Fitting a minibinder to NADH pyrophosphatase

The site on this NADH pyrophosphatase, from the Parcubacteria group, is made largely of loops, where greasy side chains lie among charged groups and exposed backbone. A binder has to cover the nonpolar parts while giving any polar group it buries a partner to replace water. All structures and binding effects described here come from computation, not measurement.

Target sequence: MNKDIRVAVLIEKDGKFLLGQEATKIIYGLWNWQQGKVEEGESIEVAALREVKEETGLDVELIRKLTVLDNPFLGTKETHVFLGKIIGGELNYSTEEILDLQWFTKEQILEMRENLTGPWLLEILDSLQ

Starting binder, 93 residues: EEEDEGFDEETAEAFDKFLKEVKEKAEENTDEEEFVELIEGYLSKLSEEEIEFILREVRRKIERTKDSNVLQMLYYIRAMLKNALRERREEEQ

Predicted structure:
């Protein structure tokens, strides 16, 4: 039940956003924000910080919650989306889940829409203006 | 030819029917593995030309669809179609 909830963190630095290139089967090679499932007994904010640390090695401050997506798909019911800023850590990621990490401007992300895992990142970026 | 034009209409109708099935399965808490198997099973019966046609149809649907949950499904299907084309073209080399 609580495993139906996911978190996502949009990490911003100097007008760019951090995306990870997915290593997982169906979406292999496509780009996505940092995200994952909330674990049993874990708060949503703790899950967000944990997923960022696991996927990127970075420590972030959650600046604000951007939205809660009502996005039922393959066992997910909703996703809590945060804006994050780096406060520490060094880039370190496992190639089992993440092939690469890169910084993109909003304009670059819009131009790469065929290489994104889904529509949600674009919707969030549009709403920030 | 006429057969090619009839093929396009039959393929589009069959794909639309298949999309309804996929949408229902994705909403029924289908796990990713089952979803992948469903799509791969469908694609395995298609020619490269049919897959190219369907990819164009998916791209058009993505441009016209406002429901983000349907879009998420279409994004996954697009990824699988592109991968299937790449694999077939490599096998023909």
């Amino acid at each position: 039940m609580n495993k139906d909830i996911r978190v996502a963190v949009l990490i911003e630095k100097d007008g760019k956003f951090l995306l990870g290139q997915e290593a997982t089967k169906i979406i292999y090679g496509l780009w996505n924000w940092q995200q994952g499932k909330v674990e049993e007994g874990e708060s949503i904010e703790v899950a967000a910080l944990r997923e960022v640390k696991e996927e990127t090695g970075l420590d972030v401050e959650l600046i604000r919650k951007l939205t809660v997506l009502d996005n039922p798909f393959l066992g997910t019911k909703e996703t809590h989306v945060f804006l994050g800023k780096i406060i520490g850590g060094e880039l370190n990621y496992s190639t089992e889940e993440i092939l690469d990490l890169q910084w993109f401007t909003k304009e670059q992300i819009l131009e790469m829409r065929e290489n994104l895992t889904g529509p949600w990142l674009l919707e969030i970026l549009d709403s920030l203006q | 030819e006429e057969e090619d034009e009839g093929f396009d209409e039959e393929t589009a109708e069959a794909f639309d029917k298949f999309l309804k099935e996929v949408k229902e399965k994705a909403e029924e808490n289908t796990d990713e593995e089952e979803f992948v198997e469903l799509i791969e099973g469908y694609l395995s019966k298609l020619s490269e030309e049919e897959i190219e046609f369907i990819l164009r149809e998916v791209r058009r649907k993505i441009e016209r669809t406002k429901d983000s949950n349907v879009l998420q499904m279409l994004y996954y299907i697009r990824a699988m179609l592109k991968n299937a084309l790449r694999e077939r073209r490599e096998e023909e080399q």

The binder meets the site mainly through its fourth helix, with contributions from the other three. Every swap is made in the binder, and each trial is built on and compared with the working design, the best one so far.

1. Is the Gln72Trp variant predicted to bind the target less well than the working design? Result: Yes, less well. Gln72, on helix 4, rests against target Phe73 and hydrogen-bonds to the backbone of target Thr117. Tryptophan reaches further, to target Asn71 and Gly118 through Trp120, but gives up that bond, and binder Phe35, Ser68 and Tyr76 each lose a contact. The ring may be too bulky for a spot that suits a slim polar group. The swap is dropped.

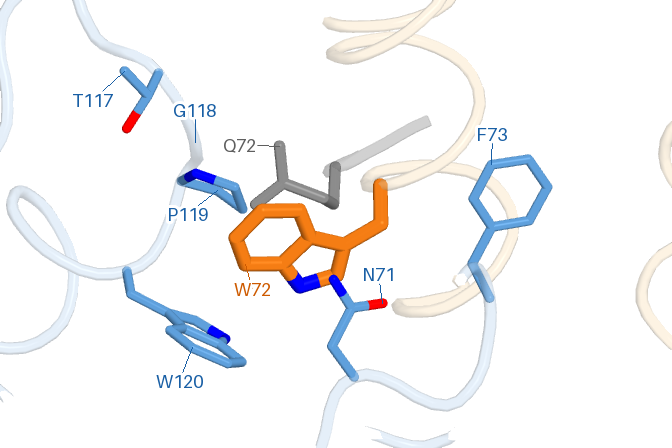
Gln72Trp, with the old side chain gray, the new one orange, and target residues including Phe73, Thr117 and Trp120 blue. Here and below, any dashes link polar atoms that lie close in one sampled model; a bond that most other predictions lack is treated as absent in the text.

2. Is the binder a worse binder, by prediction, after Asn69Ser/Tyr75Trp? Result: No, it is predicted to bind better. On helix 4, Ser69 replaces a packing contact on target Pro72 with a hydrogen bond to its backbone. Trp75 covers target Thr117, Gly118 and Pro119 as tyrosine did, and adds a bond to the backbone of target Leu116. Both new side chains can donate to an exposed carbonyl, which may explain the gain, though their shares cannot be separated. Both enter the working design.

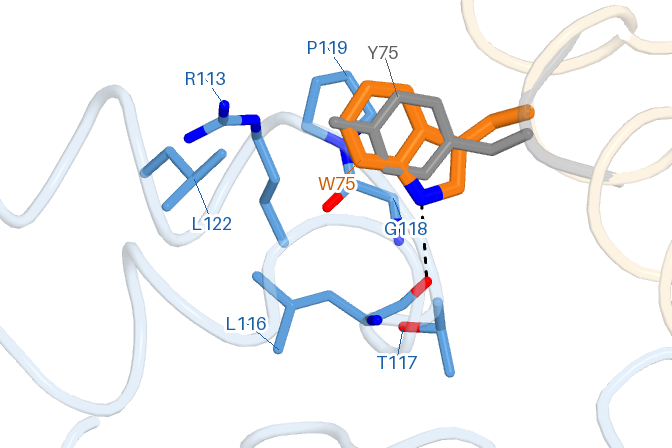
Tyr75Trp beside target residues Leu116 through Pro119.

3. What is the predicted binding consequence of Trp75Gly? Result: Greatly reduced binding, as modelled. Glycine has no side chain to lay across target Thr117 through Pro119 or bond to target Leu116. Polar contacts from binder Ser68, Gln72 and Arg78 disappear as well, suggesting that the ring helps seat the whole helix, which flexible glycine may also weaken. Trp75 stays.

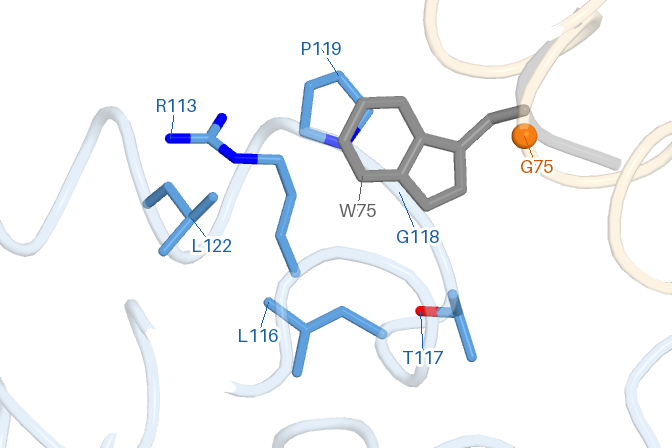
Trp75Gly beside target Leu116, Thr117, Gly118 and Pro119.

4. Is Glu32Arg/Tyr76Glu expected to bind less well than the working design? Result: Yes, weaker binding is predicted. Tyr76, on helix 4, lies against target Ile26, Ile27 and Phe73, whereas glutamate reaches only Phe73. On helix 2, Arg32 keeps the contact with target Leu74 but lets go of Ile26. Trading an aromatic ring for a charge on this greasy patch is a plausible cause, although either swap could contribute. Neither is kept.

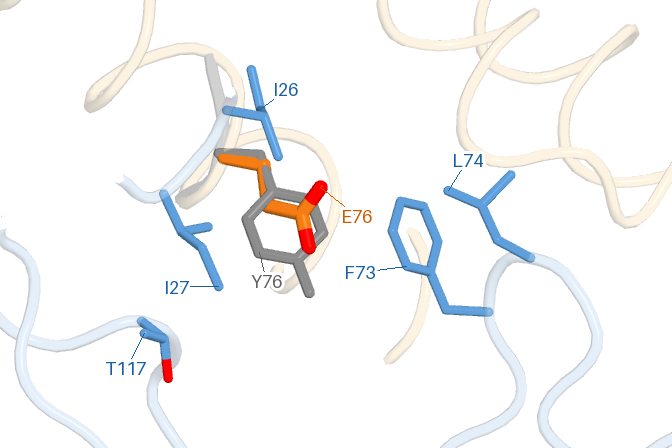
Tyr76Glu with target Ile26, Ile27, Phe73 and Leu74.

5. What does Thr30Ser do to the binder's modelled affinity? Result: Nothing meaningful; predicted affinity holds steady. Thr30, in a binder loop, only grazes target Leu74, and serine settles somewhat closer to it. The methyl group that distinguishes them seems to matter little here, and the working design keeps threonine.

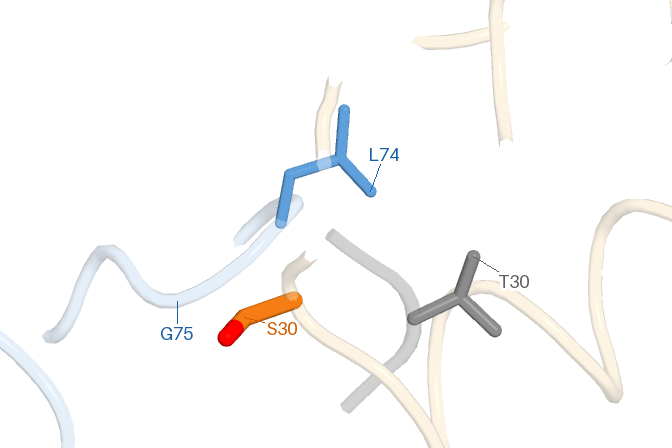
Thr30Ser near target Leu74 and Gly75.

6. Would the Glu40Lys/Arg59Lys variant be expected to bind less well than the working design? Result: Yes, less well. Glu40, on helix 2, has no lasting contact, but lysine there brings a positive charge near target Lys25. On helix 3, Arg59 forms a salt bridge with target Glu114 that the shorter lysine fails to keep, and the bridge from binder Arg78 goes too. Repulsion, lost attraction or both could be responsible. The pair is discarded.

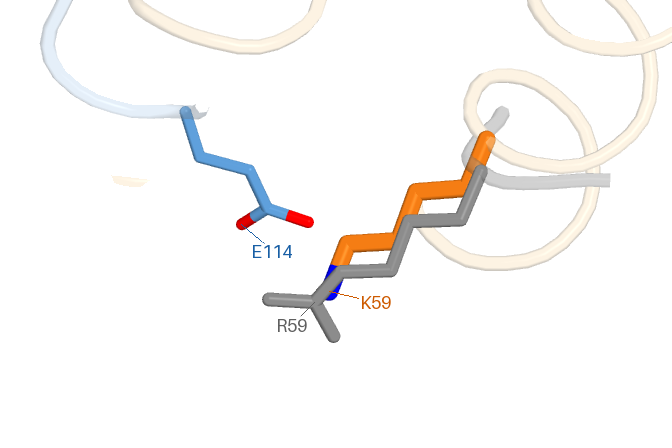
Arg59Lys and target Glu114.

7. Is predicted binding worse after Ala26Val/Ser68Arg? Result: No, it is better. On helix 1, valine extends alanine's contact with target Phe73 to include Leu74. On helix 4, Arg68 gives up serine's bond to the backbone of target Asp70, but stays against target Trp120 and reaches a salt bridge with target Glu123. Binder Leu71 now meets that tryptophan too. Fuller nonpolar cover and a new charge pair are both plausible contributors, and both swaps are carried forward.

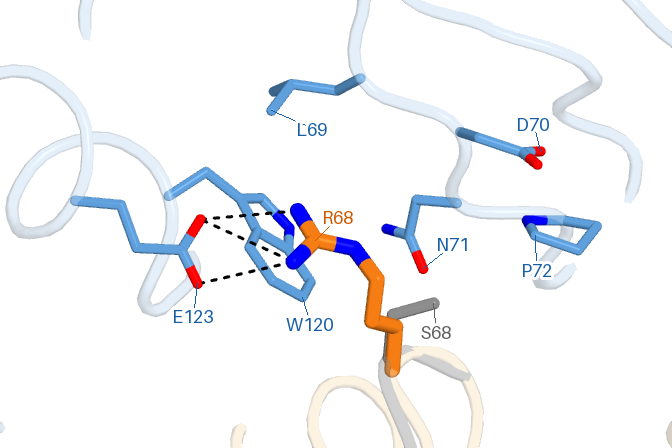
Ser68Arg with target Asp70, Trp120 and Glu123.

8. How do the calculations sum up Ser69Arg/Lys82His? Result: Reduced predicted binding. Ser69, by now only brushing target Asn71 through Phe73, becomes an arginine lying against Phe73. Further along helix 4, the salt bridge from Lys82 to target Glu114 becomes a hydrogen bond from histidine, and binder Leu71 slips off target Trp120. Histidine is mostly uncharged and probably a poorer partner for the acid, but the arginine may share the blame. Both are set aside.

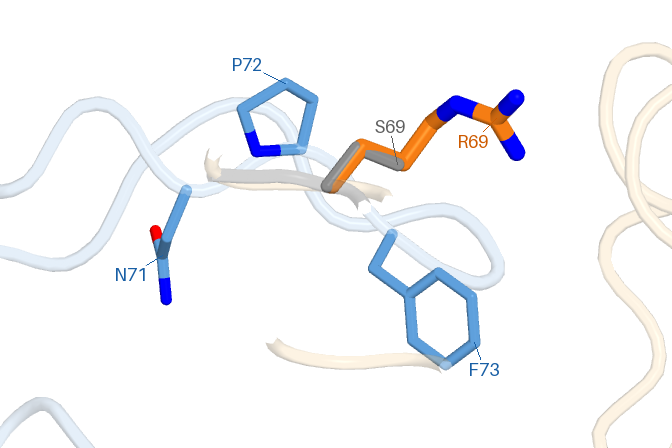
Ser69Arg beside target Asn71, Pro72 and Phe73.

9. Is weaker binding predicted for Arg78Met/Asn83Phe? Result: No, comparable binding is expected. On helix 4, methionine keeps Arg78's packing against target Glu114 without the salt bridge, while position 83 makes no lasting contact with either side chain. Binder Arg59 and Lys82 still pair with that acid, and a new bridge from binder Glu33 to target Lys25 may offset the loss. The working design is unchanged.

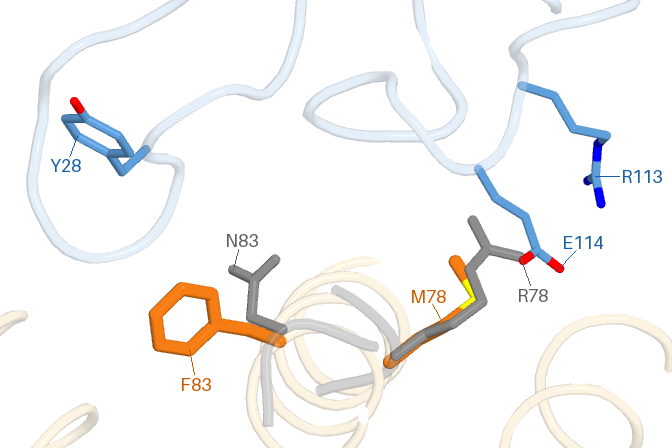
Arg78Met/Asn83Phe with target Tyr28, Arg113 and Glu114.

10. What does Glu32Asp/Trp75His do to the computed affinity? Result: Lowers it. Aspartate touches target Ile26 as glutamate did. Histidine still covers target Gly118 and Pro119, but loses tryptophan's contact with Thr117 and its bond to the Leu116 backbone. The smaller ring is the likelier cause, though it is not tested alone. Neither swap survives.

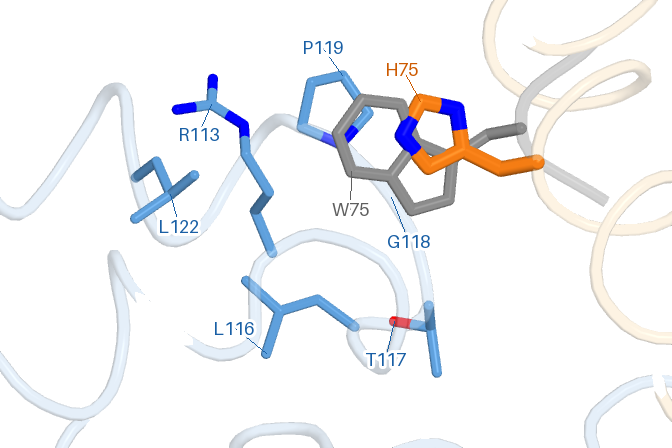
Trp75His beside target Leu116 through Pro119.

11. Is the Arg68Met/Trp75Phe variant predicted to bind less well than the working design? Result: Yes, less well. Methionine lies against target Pro119, Trp120 and Glu123 but has no charge for a salt bridge. Phenylalanine covers the same stretch as tryptophan but has no NH to offer the backbone of target Leu116. Binder Leu71 and Gln72 also lose hold of target Trp120. Nonpolar packing apparently cannot replace these interactions, and both swaps are dropped.

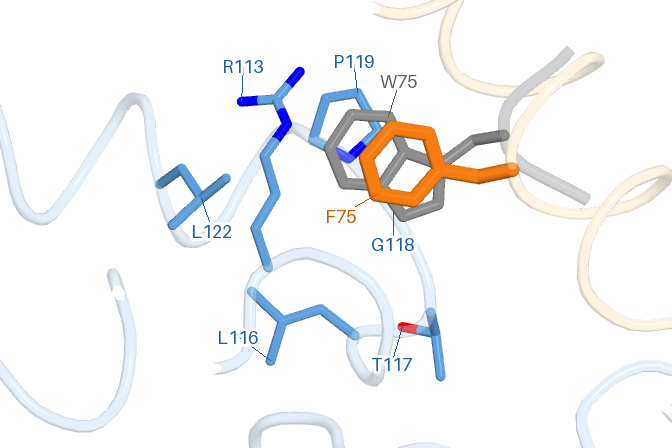
Trp75Phe with target Leu116, Thr117, Gly118 and Pro119.

12. Does Lys82Arg make this a worse binder in the model? Result: No, it is predicted to bind about the same. Arginine keeps the salt bridge with target Glu114, packs against it, and adds hydrogen bonds to its backbone and to target Asn115. The extra contacts bring no clear gain, perhaps because the shared positive charge does most of the work. Lys82 remains.

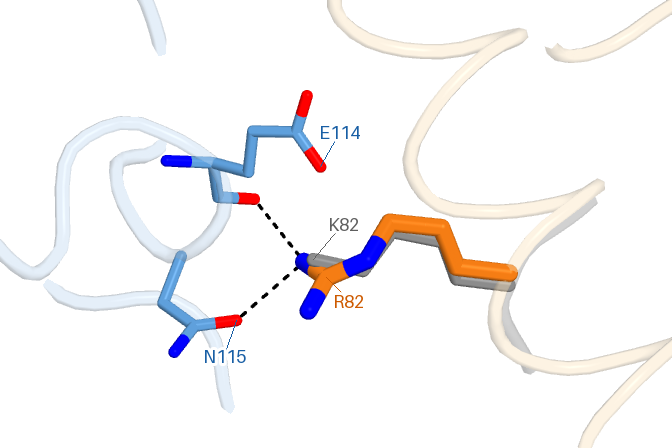
Lys82Arg with target Glu114 and Asn115.

13. What is the computed consequence of Trp75His/Arg78Tyr for binding? Result: Greatly reduced binding is predicted. This time histidine keeps the bond to the backbone of target Leu116, but it shifts toward Arg113 and Glu114 and leaves Pro119. Tyrosine touches target Glu114 without a salt bridge, and the bridge from binder Lys82 is lost too. The backbone bond alone is evidently not enough; poorer cover of the proline and weaker charge pairing may compound each other. The pair is discarded.

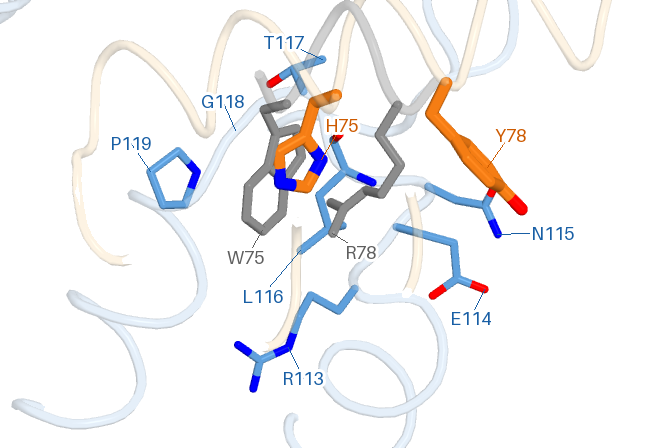
Trp75His/Arg78Tyr along target residues Arg113 through Pro119.

14. Would Glu32Ile/Arg59Ile be expected to bind less well than the working design? Result: Yes, weaker binding is expected. Ile32 keeps the contact with target Ile26 and adds Leu74. Ile59, however, no longer reaches target Glu114, and binder Arg78 also loses its bridge to that acid. Trial 6 shows the same double loss, which points to Arg59 as a support for this charge cluster, though neither trial isolates it. Neither swap is kept.

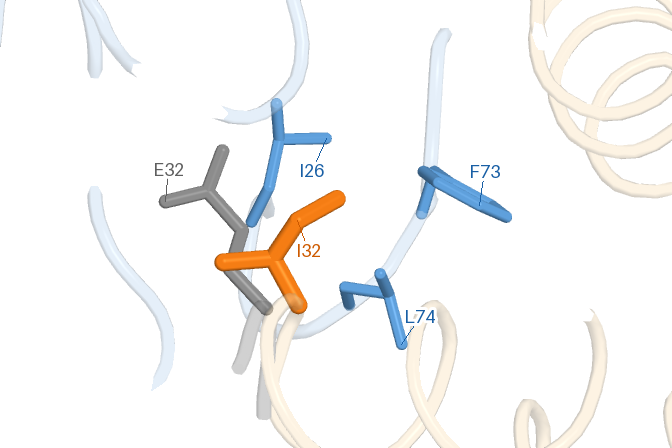
Glu32Ile near target Ile26, Phe73 and Leu74.

15. What does Arg78Leu/Lys82Phe do to the predicted affinity? Result: Lowers it. Both new side chains touch target Glu114, but both salt bridges they replace are gone. Set beside trial 9, this suggests that the acid can spare the charge at binder position 78 but fares poorly when greasy groups replace both. The original residues stay.

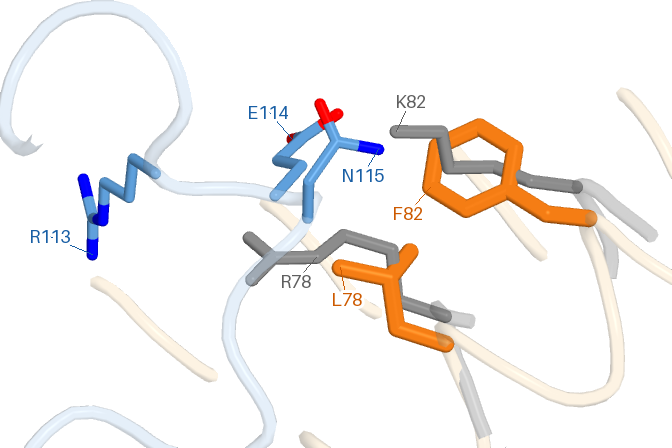
Arg78Leu/Lys82Phe with target Arg113, Glu114 and Asn115.

16. Would the Arg68Leu variant be expected to bind less well than the working design? Result: Yes, less well. Leucine loses both the packing on target Trp120 and the bridge to target Glu123, merely skimming target Asn71, and binder Leu71 also leaves the tryptophan. This single swap shows that Arg68 contributes, probably through both its reach and its charge, in agreement with trial 11. Arginine is retained.

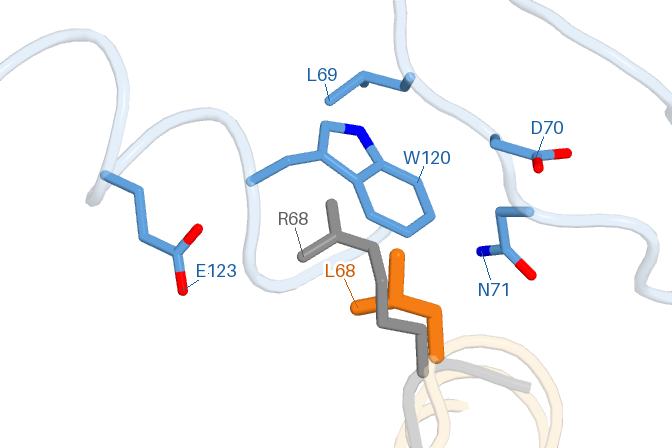
Arg68Leu with target Asn71, Trp120 and Glu123.

17. Is the binder worse, by prediction, after Met80His? Result: No, it is modelled to bind better. Met80, on helix 4, has no persistent contact in the working design. Histidine rests on target Ile26 and hydrogen-bonds to its backbone, while binder Arg68 gains a bond to the backbone of target Asp70 and binder Thr30 meets target Leu74. A compact polar ring seems to suit a spot where a greasy side chain adjoins exposed backbone. The swap is kept.

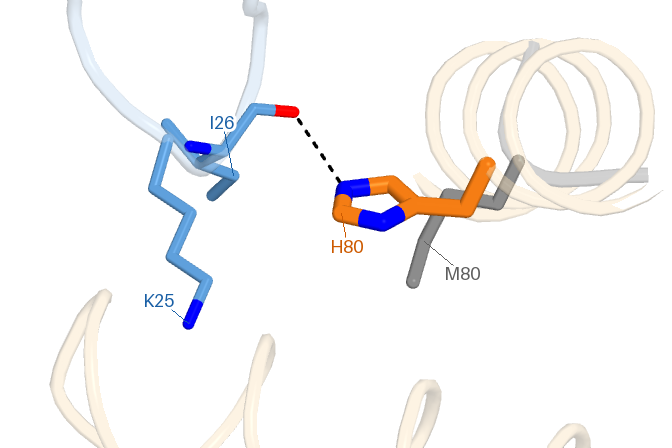
Met80His beside target Lys25 and Ile26.

The best design overall carries Ala26Val/Ser68Arg/Asn69Ser/Tyr75Trp/Met80His. It is predicted to bind far better than the starting binder, with a confidently modelled interface.

Final binder: EEEDEGFDEETAEAFDKFLKEVKEKVEENTDEEEFVELIEGYLSKLSEEEIEFILREVRRKIERTKDRSVLQMLWYIRAHLKNALRERREEEQ

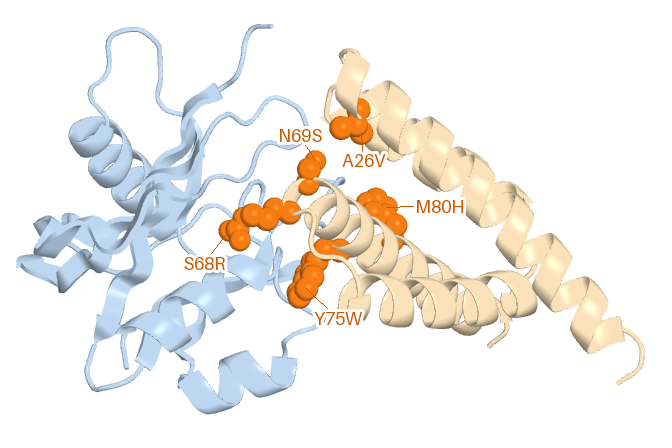
The final complex, with the target pale blue, the binder pale orange, and side chains that differ from the start as orange spheres.

The predictions favor a binder whose fourth helix combines packing with hydrogen bonds to the target's backbone. Binder position 75 does best with tryptophan, which covers target Gly118 and Pro119 while bonding to Leu116. Binder His80 does similar double duty at target Ile26, and the slim polar Gln72 and Ser69 reach the backbone of target Thr117 and Pro72. The greasy patch of target Ile26, Ile27, Phe73 and Leu74 is covered by nonpolar and aromatic side chains, including binder Val26, Phe35 and Tyr76.

The target's acids favor long, positive partners: binder Arg68 for Glu123, and binder Arg59 with lysine or arginine at 82 for Glu114, where Arg78 appears more dispensable. The models argue against shrinking binder Trp75, putting a bulky ring at 72 or making 68 nonpolar. Less firmly, since the evidence comes from paired swaps, they also disfavor an acid at binder position 76, a positive charge near target Lys25, and stripping away the charges around target Glu114.